Engineer: What surface does this antibody Fv cover? The target is a CcdB family protein from Alphaproteobacteria.

Target: MAQYDVWALTEGDWVVDVQSDLLEPANTRVVVPLIAPDPAGRTLQRLNPILKVEADRLLLATQLIGAVRRSDLKRKIGSVSDQADAITAALDMLITGF

Starting Fv: VH: EVQLVESGGGLIQPGGSLRLSCAASGFTFSEYWMSWVRQAPGKGLEWVSVITDEGDIYYADSVKGRFTISRDNSKNTLYLQMSSLRAEDTAVYYCARGYGKVLAYWGQGTMVTVSS VL: DIQMTQSPFTLSASVGDRVTITCRASQSILWHLNWYQQKPGKAPKLLIYAIGFLVSGVPSRFSGSESGTDFTLTISSLQPEDFATYYCQQDYSYPFTFGQGTKVEIK

Co-folded model of the target and the binder:
Amino acid sequence: MAQYDVWALTEGDWVVDVQSDLLEPANTRVVVPLIAPDPAGRTLQRLNPILKVEADRLLLATQLIGAVRRSDLKRKIGSVSDQADAITAALDMLITGF
Amino acid sequence: EVQLVESGGGLIQPGGSLRLSCAASGFTFSEYWMSWVRQAPGKGLEWVSVITDEGDIYYADSVKGRFTISRDNSKNTLYLQMSSLRAEDTAVYYCARGYGKVLAYWGQGTMVTVSS
Amino acid sequence: DIQMTQSPFTLSASVGDRVTITCRASQSILWHLNWYQQKPGKAPKLLIYAIGFLVSGVPSRFSGSESGTDFTLTISSLQPEDFATYYCQQDYSYPFTFGQGTKVEIK
């Protein structure tokens, strides 16, 4: 498992693994859900960036961050490591307000 | 700009059949999940059925086997074929466009009254 | 089927009041909780999706939160246009059930 891997928890429920690679052996992973963006909408772009995941555009629901067991991560969808700066900025806003 | 217009409602006897239509405009119809939701007079909302952009179909247990949802992407139209109608099917029927599962846009509804 | 239980069924309030509506799911639904507003004679309008994400154009006085299987819609300062019926809905598993509604009335 690597930081910024995208996993399926259940059908239609995708998460981004945001846990540091230094903590890869841990039994839990810190994840952020990816959800359908507001089709009419605006969010705080820094807190809730839109990520390109394969052919989809999905909203990073940063305020829904949580821990799951490694065994709950069923299938790897891909990686969003090429968008790490947006994810890091969202986590910084969540945790520090900056 | 997104518009959903339901039609085909009316008065029908128990056991009868009726086909509802929902004309869609202002978006690429084939890319969206489309749903039917109903509301009996003075009652709450009841989810009825969905058809996905890939053609997968799901129904509420209360209508399964009696209602058939379909879509014609060439006509930008959603359908609900209702048969074996019962008094408890009396409701306003709303067409809704999903972005995925979320019902972001709704029509104004068409009234179906099932009574003898 | 997942049952969604709203409380209260009816709520009387004055303009400027803080209003809280609660919705309880009969099982875990993760983040799959939406809120709708409906005015008499009108179609429902989506306010909030995924617990607390406001739809564009919805005033910031609306907010959503959760604790376990309890979900809360809050209107921080009720306005005249907010007198309506509010529904929660889960979209975690079929059928995508609604709560029974909470009517917010003028006191």

Analyst: It covers a hydrophobic patch of strands and loops, bordered by acidic residues. All structures and binding effects here are model predictions, not measurements. Binder residues carry H: or L: for the heavy or light chain, target residues have no prefix, and numbering is sequential along each chain. Each mutant is compared with the reference, the best design so far.

Engineer: What do L:L30H and L:W31Y do?

Analyst: They are predicted to weaken binding. L:Trp31 lies against Asp13, Pro33, Ile35 and Leu64, while L:Leu30 grazes Asp13. A smaller ring may cover that patch less well, but the mutant has no reliable pose to check.

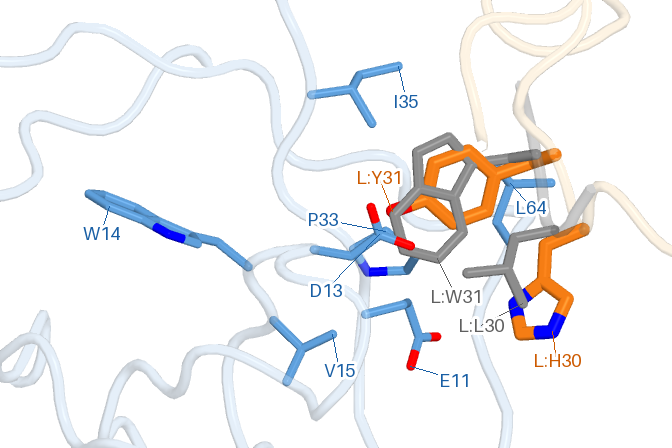
L:W31Y and L:L30H near Asp13, Pro33 and Leu64, with old side chains gray, new ones orange and target residues blue. Dashes in these pictures mark polar contacts in a single prediction; some don't hold up in repeat predictions, and the text doesn't count them.

Engineer: And L:G52M?

Analyst: Computed binding goes up sharply, making this the reference. Glycine has no stable contact, whereas methionine reaches Gln63 and Leu64, probably burying more of the hydrophobic patch.

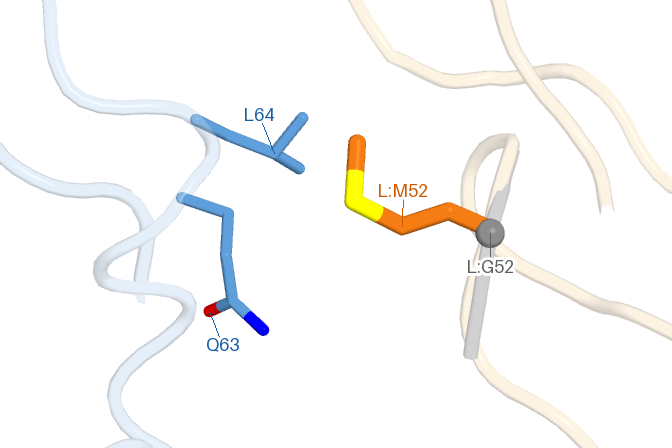
L:G52M beside Gln63 and Leu64.

Engineer: What about H:Y99F, H:K101D, L:I51P and L:F53K?

Analyst: The set is computed to be strongly unfavorable. It removes H:Lys101's salt bridge to Asp13 and puts a charge where L:Phe53 covers Ile35, Leu59, Ala61, Gln63 and Leu64. Either could hurt, though the new pose is uncertain.

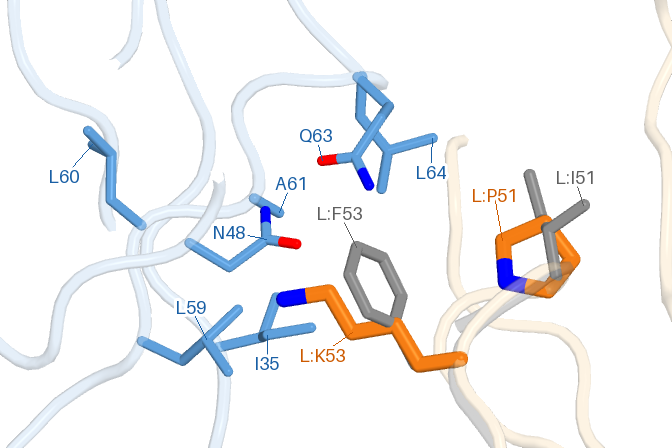
L:F53K and L:I51P, overlaid on the reference pose near Ile35, Leu59 and Leu64.

Engineer: How do H:Y99L, L:W31Y, L:M52H and L:F53T fare?

Analyst: Computed binding is about level, so the reference stays. The Fv sits differently: L:His52 and L:Thr53 lack stable contacts, L:Tyr31 moves to Gly12, and H:Leu99 meets Pro37, Pro39, Thr43 and Ile50. New packing may offset the losses.

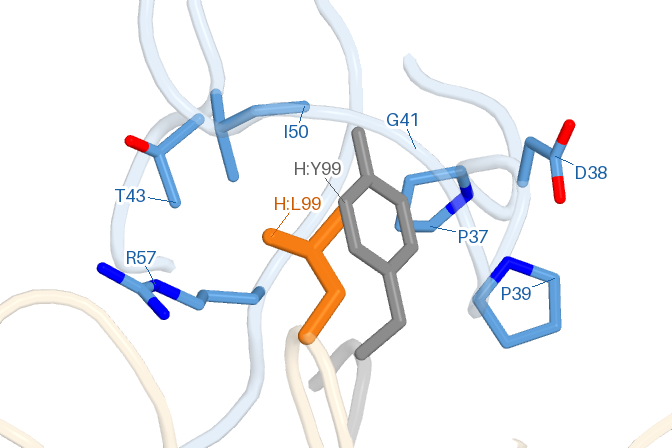
H:Y99L near Pro37, Pro39 and Ile50, with the old binder overlaid on the new pose.

Engineer: And H:Y105F, L:A50L, L:L54I and L:V55A?

Analyst: They are predicted to weaken binding greatly. L:Leu50 rests on Ile35, but L:Phe53 loses Ile35 and Leu59, and L:Tyr49 loses its hydrogen bond to Asp38's backbone. The larger leucine may displace its neighbors.

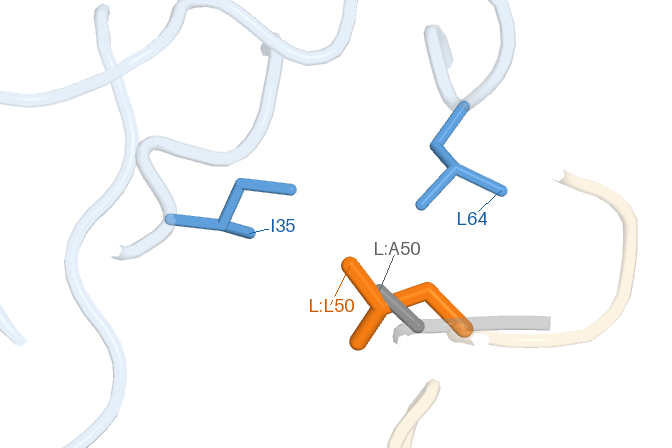
L:A50L beside Ile35 and Leu64.

Engineer: What comes of H:A104M, L:L30R, L:V55L and L:S93T?

Analyst: They are computed to be favorable, and all carry forward. L:Arg30 turns glancing contacts into packing on Leu9 and a salt bridge with Asp13. H:Met104 reaches Pro39, where the reference's alanine has no steady hold. Both pairings make chemical sense, but neither is isolated.

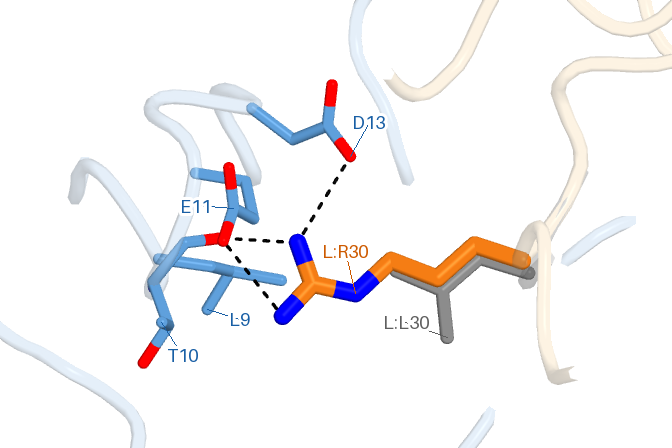
L:L30R beside Leu9 and Asp13.

Engineer: What about H:M104V, L:H32K, L:A50Y and L:M52W?

Analyst: Computed binding goes down steeply, and no dependable pose emerges. The replaced residues contact Pro39, Asp13, Ile35, Gln63 and Leu64. Two bulky rings may overcrowd the hydrophobic patch.

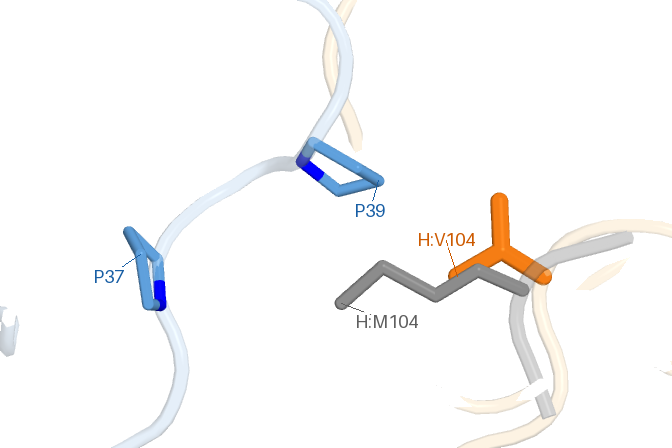
H:M104V, overlaid on the reference pose near Pro37 and Pro39.

Engineer: And L:S56R with L:Y92P?

Analyst: The pair is computed to be highly unfavorable. Arginine trades serine's hydrogen bonds to Asp38 for contact with Ala40, and proline gives up tyrosine's packing on Glu11. Both acidic edges seem to lose support.

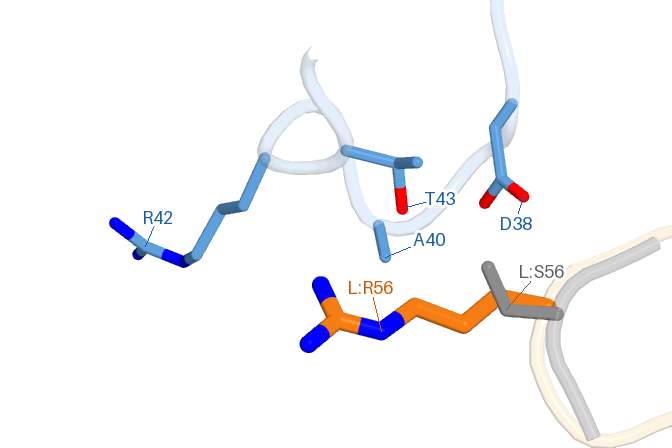
L:S56R near Asp38 and Ala40.

Engineer: How about L:L55V and L:Y92F?

Analyst: Predicted binding is essentially unchanged, and the reference stands. Valine grazes Asp38 as leucine does, and phenylalanine still lies against Glu11, suggesting the hydroxyl is dispensable.

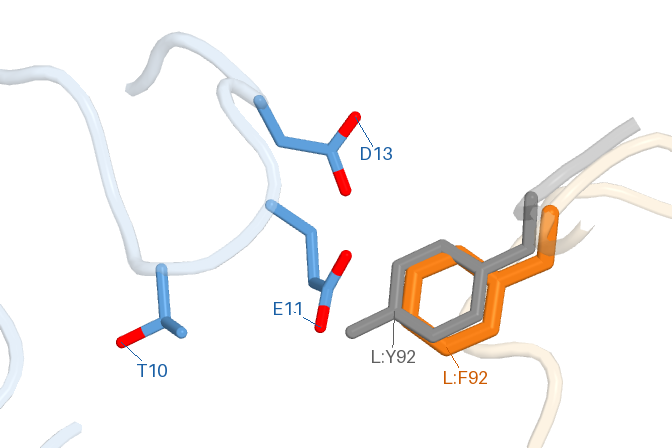
L:Y92F beside Glu11.

Engineer: What do H:E31D and H:Y99L do?

Analyst: They are predicted to strengthen binding and are kept. H:Leu99 retains Ala36, swaps Pro37 for Pro39, and drops tyrosine's hydrogen bond to Arg57's backbone. Neither acid at H:31 holds the target, so the contacts leave the gain unexplained.

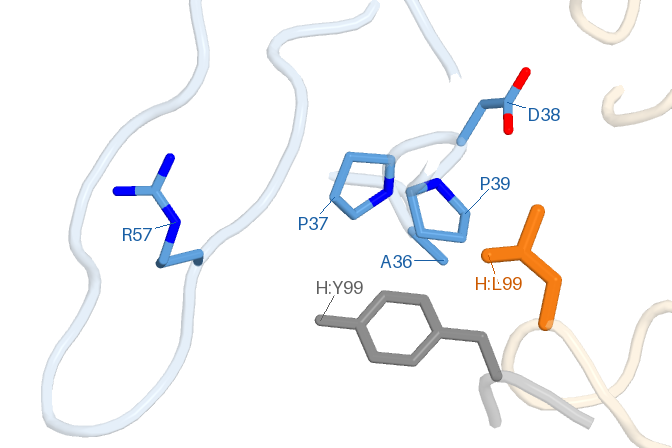
H:Y99L near Ala36, Pro39 and Arg57.

Engineer: And H:D53K with L:S56V?

Analyst: Computed binding goes up, giving a new reference. L:Val56 keeps the main-chain hydrogen bond to Asp38 and adds packing against Asp38 and Ala40. H:53 makes no stable contact either way, though a positive charge may suit this acidic surface.

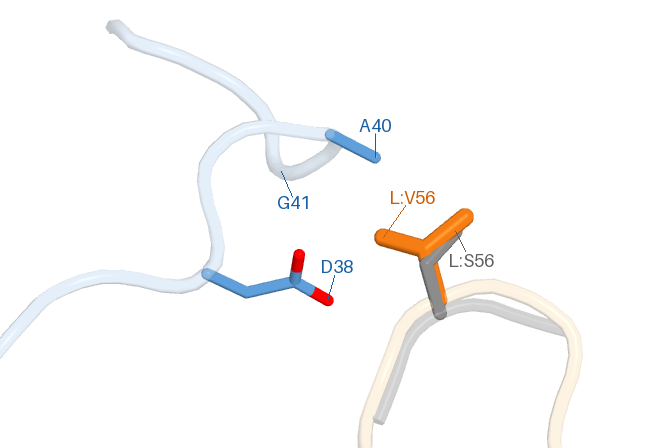
L:S56V beside Asp38 and Ala40.

Engineer: What about H:L99Y, H:G100V and L:V56S?

Analyst: Together they are computed to be unfavorable. H:Tyr99 regains the bond to Arg57's backbone, and H:Val100 finds no steady partner. L:Ser56 exchanges valine's packing for another hydrogen bond to Asp38, possibly a poor trade.

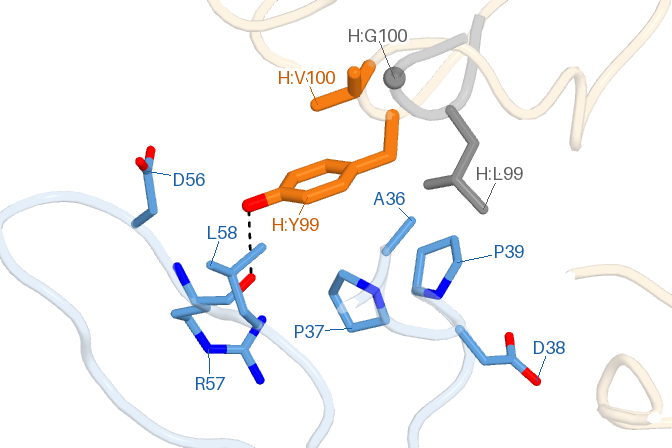
H:L99Y and H:G100V near Ala36, Pro37 and Arg57.

Engineer: And H:D56S, H:L99Y and L:V56S?

Analyst: This mutant is predicted to weaken binding. H:Tyr99 bonds to Arg57's backbone and H:Lys53 pairs with the target's Asp56, but L:Arg30 loses its salt bridge and L:Tyr92 leaves Glu11. The light-chain losses may outweigh the gains.

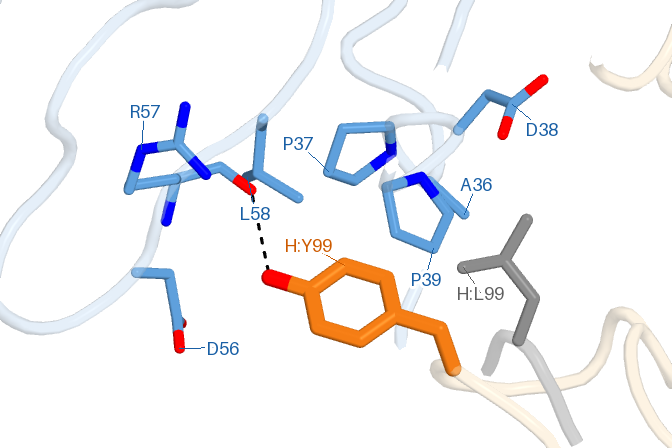
H:L99Y near Pro37, Asp56 and Arg57.

Engineer: How do H:M104L and L:W31Y fare?

Analyst: Computed binding goes down. H:Leu104 keeps Pro39, and L:Tyr31 keeps Pro33 and Leu64 while hydrogen bonding to Asp13. However, L:Arg30 slips off Leu9 and L:Tyr92 off Glu11. Tryptophan's broader ring may support that arrangement.

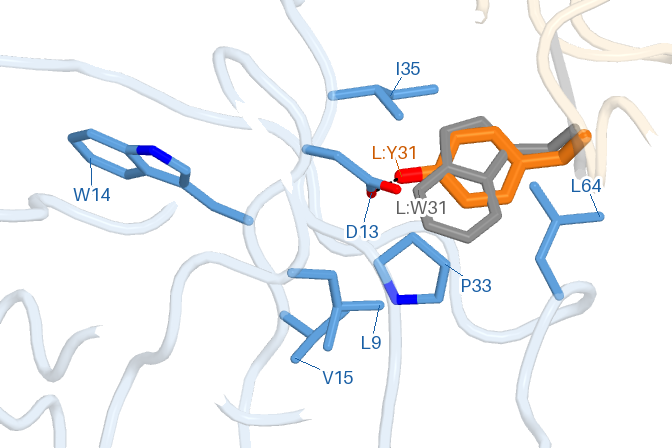
L:W31Y near Asp13, Pro33 and Leu64.

Engineer: What comes of H:W33D, H:L99Y and H:G100V?

Analyst: They are predicted to strengthen binding, and this becomes the reference. H:Tyr99 now hydrogen bonds to Asp56, which also pairs with H:Lys53. H:Val100 and H:Val102 gain Ala36, and H:Lys101 bonds to Glu11's backbone. H:33 has no stable contact before or after, but removing its bulk may let the neighboring loop settle. The earlier mutant with H:L99Y and H:G100V also lacks L:Val56, so H:W33D cannot take sole credit.

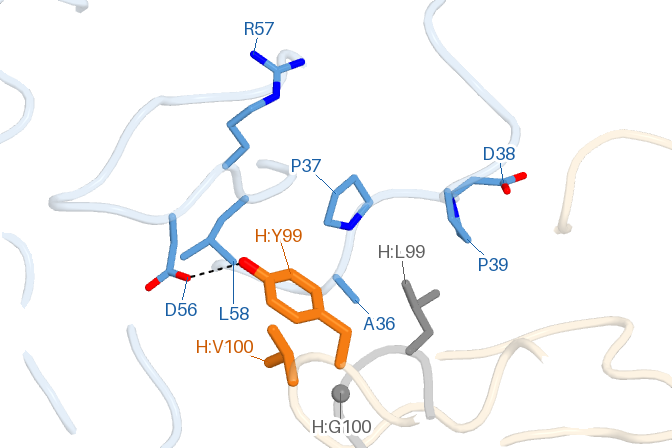
H:L99Y and H:G100V near Ala36, Pro37 and Asp56.

Engineer: And H:Y105G, L:Y49N and L:Y92R?

Analyst: Computed binding goes down a long way. Three rings give up their packing: H:Tyr105 on Pro39, L:Tyr49 on Ile35 and Ala36, and L:Tyr92 on Glu11. L:Asn49 preserves the hydrogen bond to Ala36's backbone, which apparently cannot compensate.

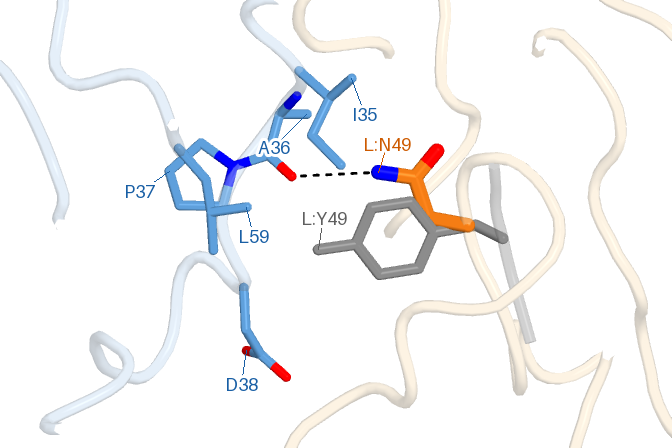
L:Y49N beside Ile35 and Ala36.

Engineer: What about H:V102G, L:F53Y and L:L55I?

Analyst: They are computed to be very unfavorable. L:Tyr53 keeps phenylalanine's contacts and adds a hydrogen bond to Gln63, but the pose shifts. H:Gly102 and H:Tyr99 lose Ala36, L:Ile55 only brushes Asp38, and the links to Asp56 disappear. Glycine may loosen the heavy-chain loop.

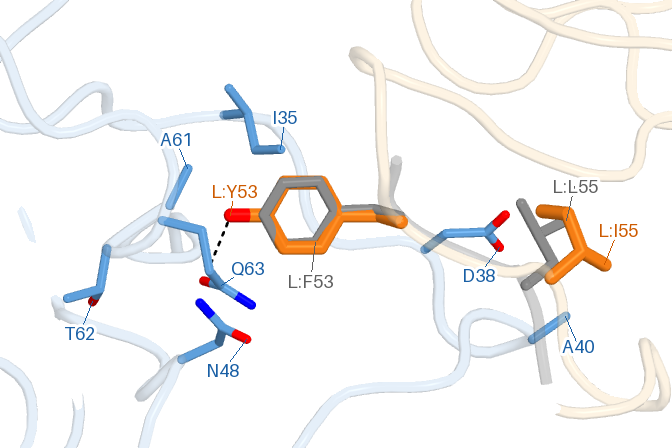
L:F53Y and L:L55I near Ile35, Asp38 and Gln63.

Engineer: And H:Y99A, L:Y49E, L:F53M and L:L55F?

Analyst: They are predicted to weaken binding severely. H:Ala99 loses Pro37 and Asp56, L:Glu49 loses Ala36, and L:Met53 leaves the hydrophobic residues, touching just Asn48 and Gln63. L:Phe55 retains Asp38. Lost aromatic packing is a plausible cause.

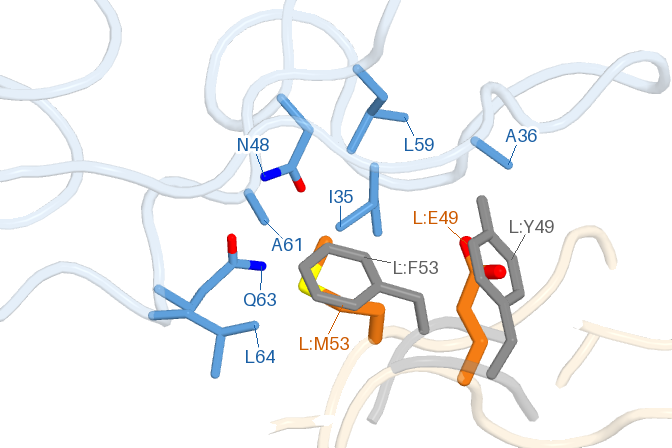
L:F53M and L:Y49E near Ile35, Ala36 and Gln63.

Engineer: Which design is best overall?

Analyst: The one completed by H:W33D, H:L99Y and H:G100V, whose computed binding is far above the start's. It also carries H:E31D, H:D53K, H:A104M, L:L30R, L:G52M, L:V55L, L:S56V and L:S93T.

Its sequence: VH: EVQLVESGGGLIQPGGSLRLSCAASGFTFSDYDMSWVRQAPGKGLEWVSVITKEGDIYYADSVKGRFTISRDNSKNTLYLQMSSLRAEDTAVYYCARGYVKVLMYWGQGTMVTVSS VL: DIQMTQSPFTLSASVGDRVTITCRASQSIRWHLNWYQQKPGKAPKLLIYAIMFLLVGVPSRFSGSESGTDFTLTISSLQPEDFATYYCQQDYTYPFTFGQGTKVEIK

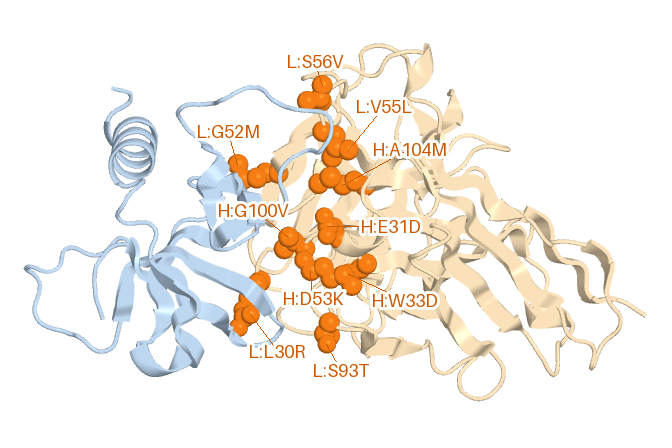
The final complex, with the target pale blue, the binder pale orange and side chains changed from the start as orange spheres.

Engineer: What does this target want from a binder?

Analyst: The predictions favor aromatic and hydrophobic cover around Ile35 and Leu64, from L:Trp31, L:Tyr49, L:Phe53 and L:Met52, the only gain traced to a single mutation. Along Ala36 to Pro39, they favor nonpolar packing from H:Val100, H:Val102, H:Met104 and L:Val56. The acidic rim suits positive charges and hydrogen-bond donors: L:Arg30 and L:His32 at Asp13, H:Lys53 and H:Tyr99 at Asp56, and H:Lys101 at Glu11, where a ring at L:92 also packs.

They disfavor bulk at L:50, charge at L:53, and giving up packing merely to add a hydrogen bond, though these warnings all rest on combined mutations.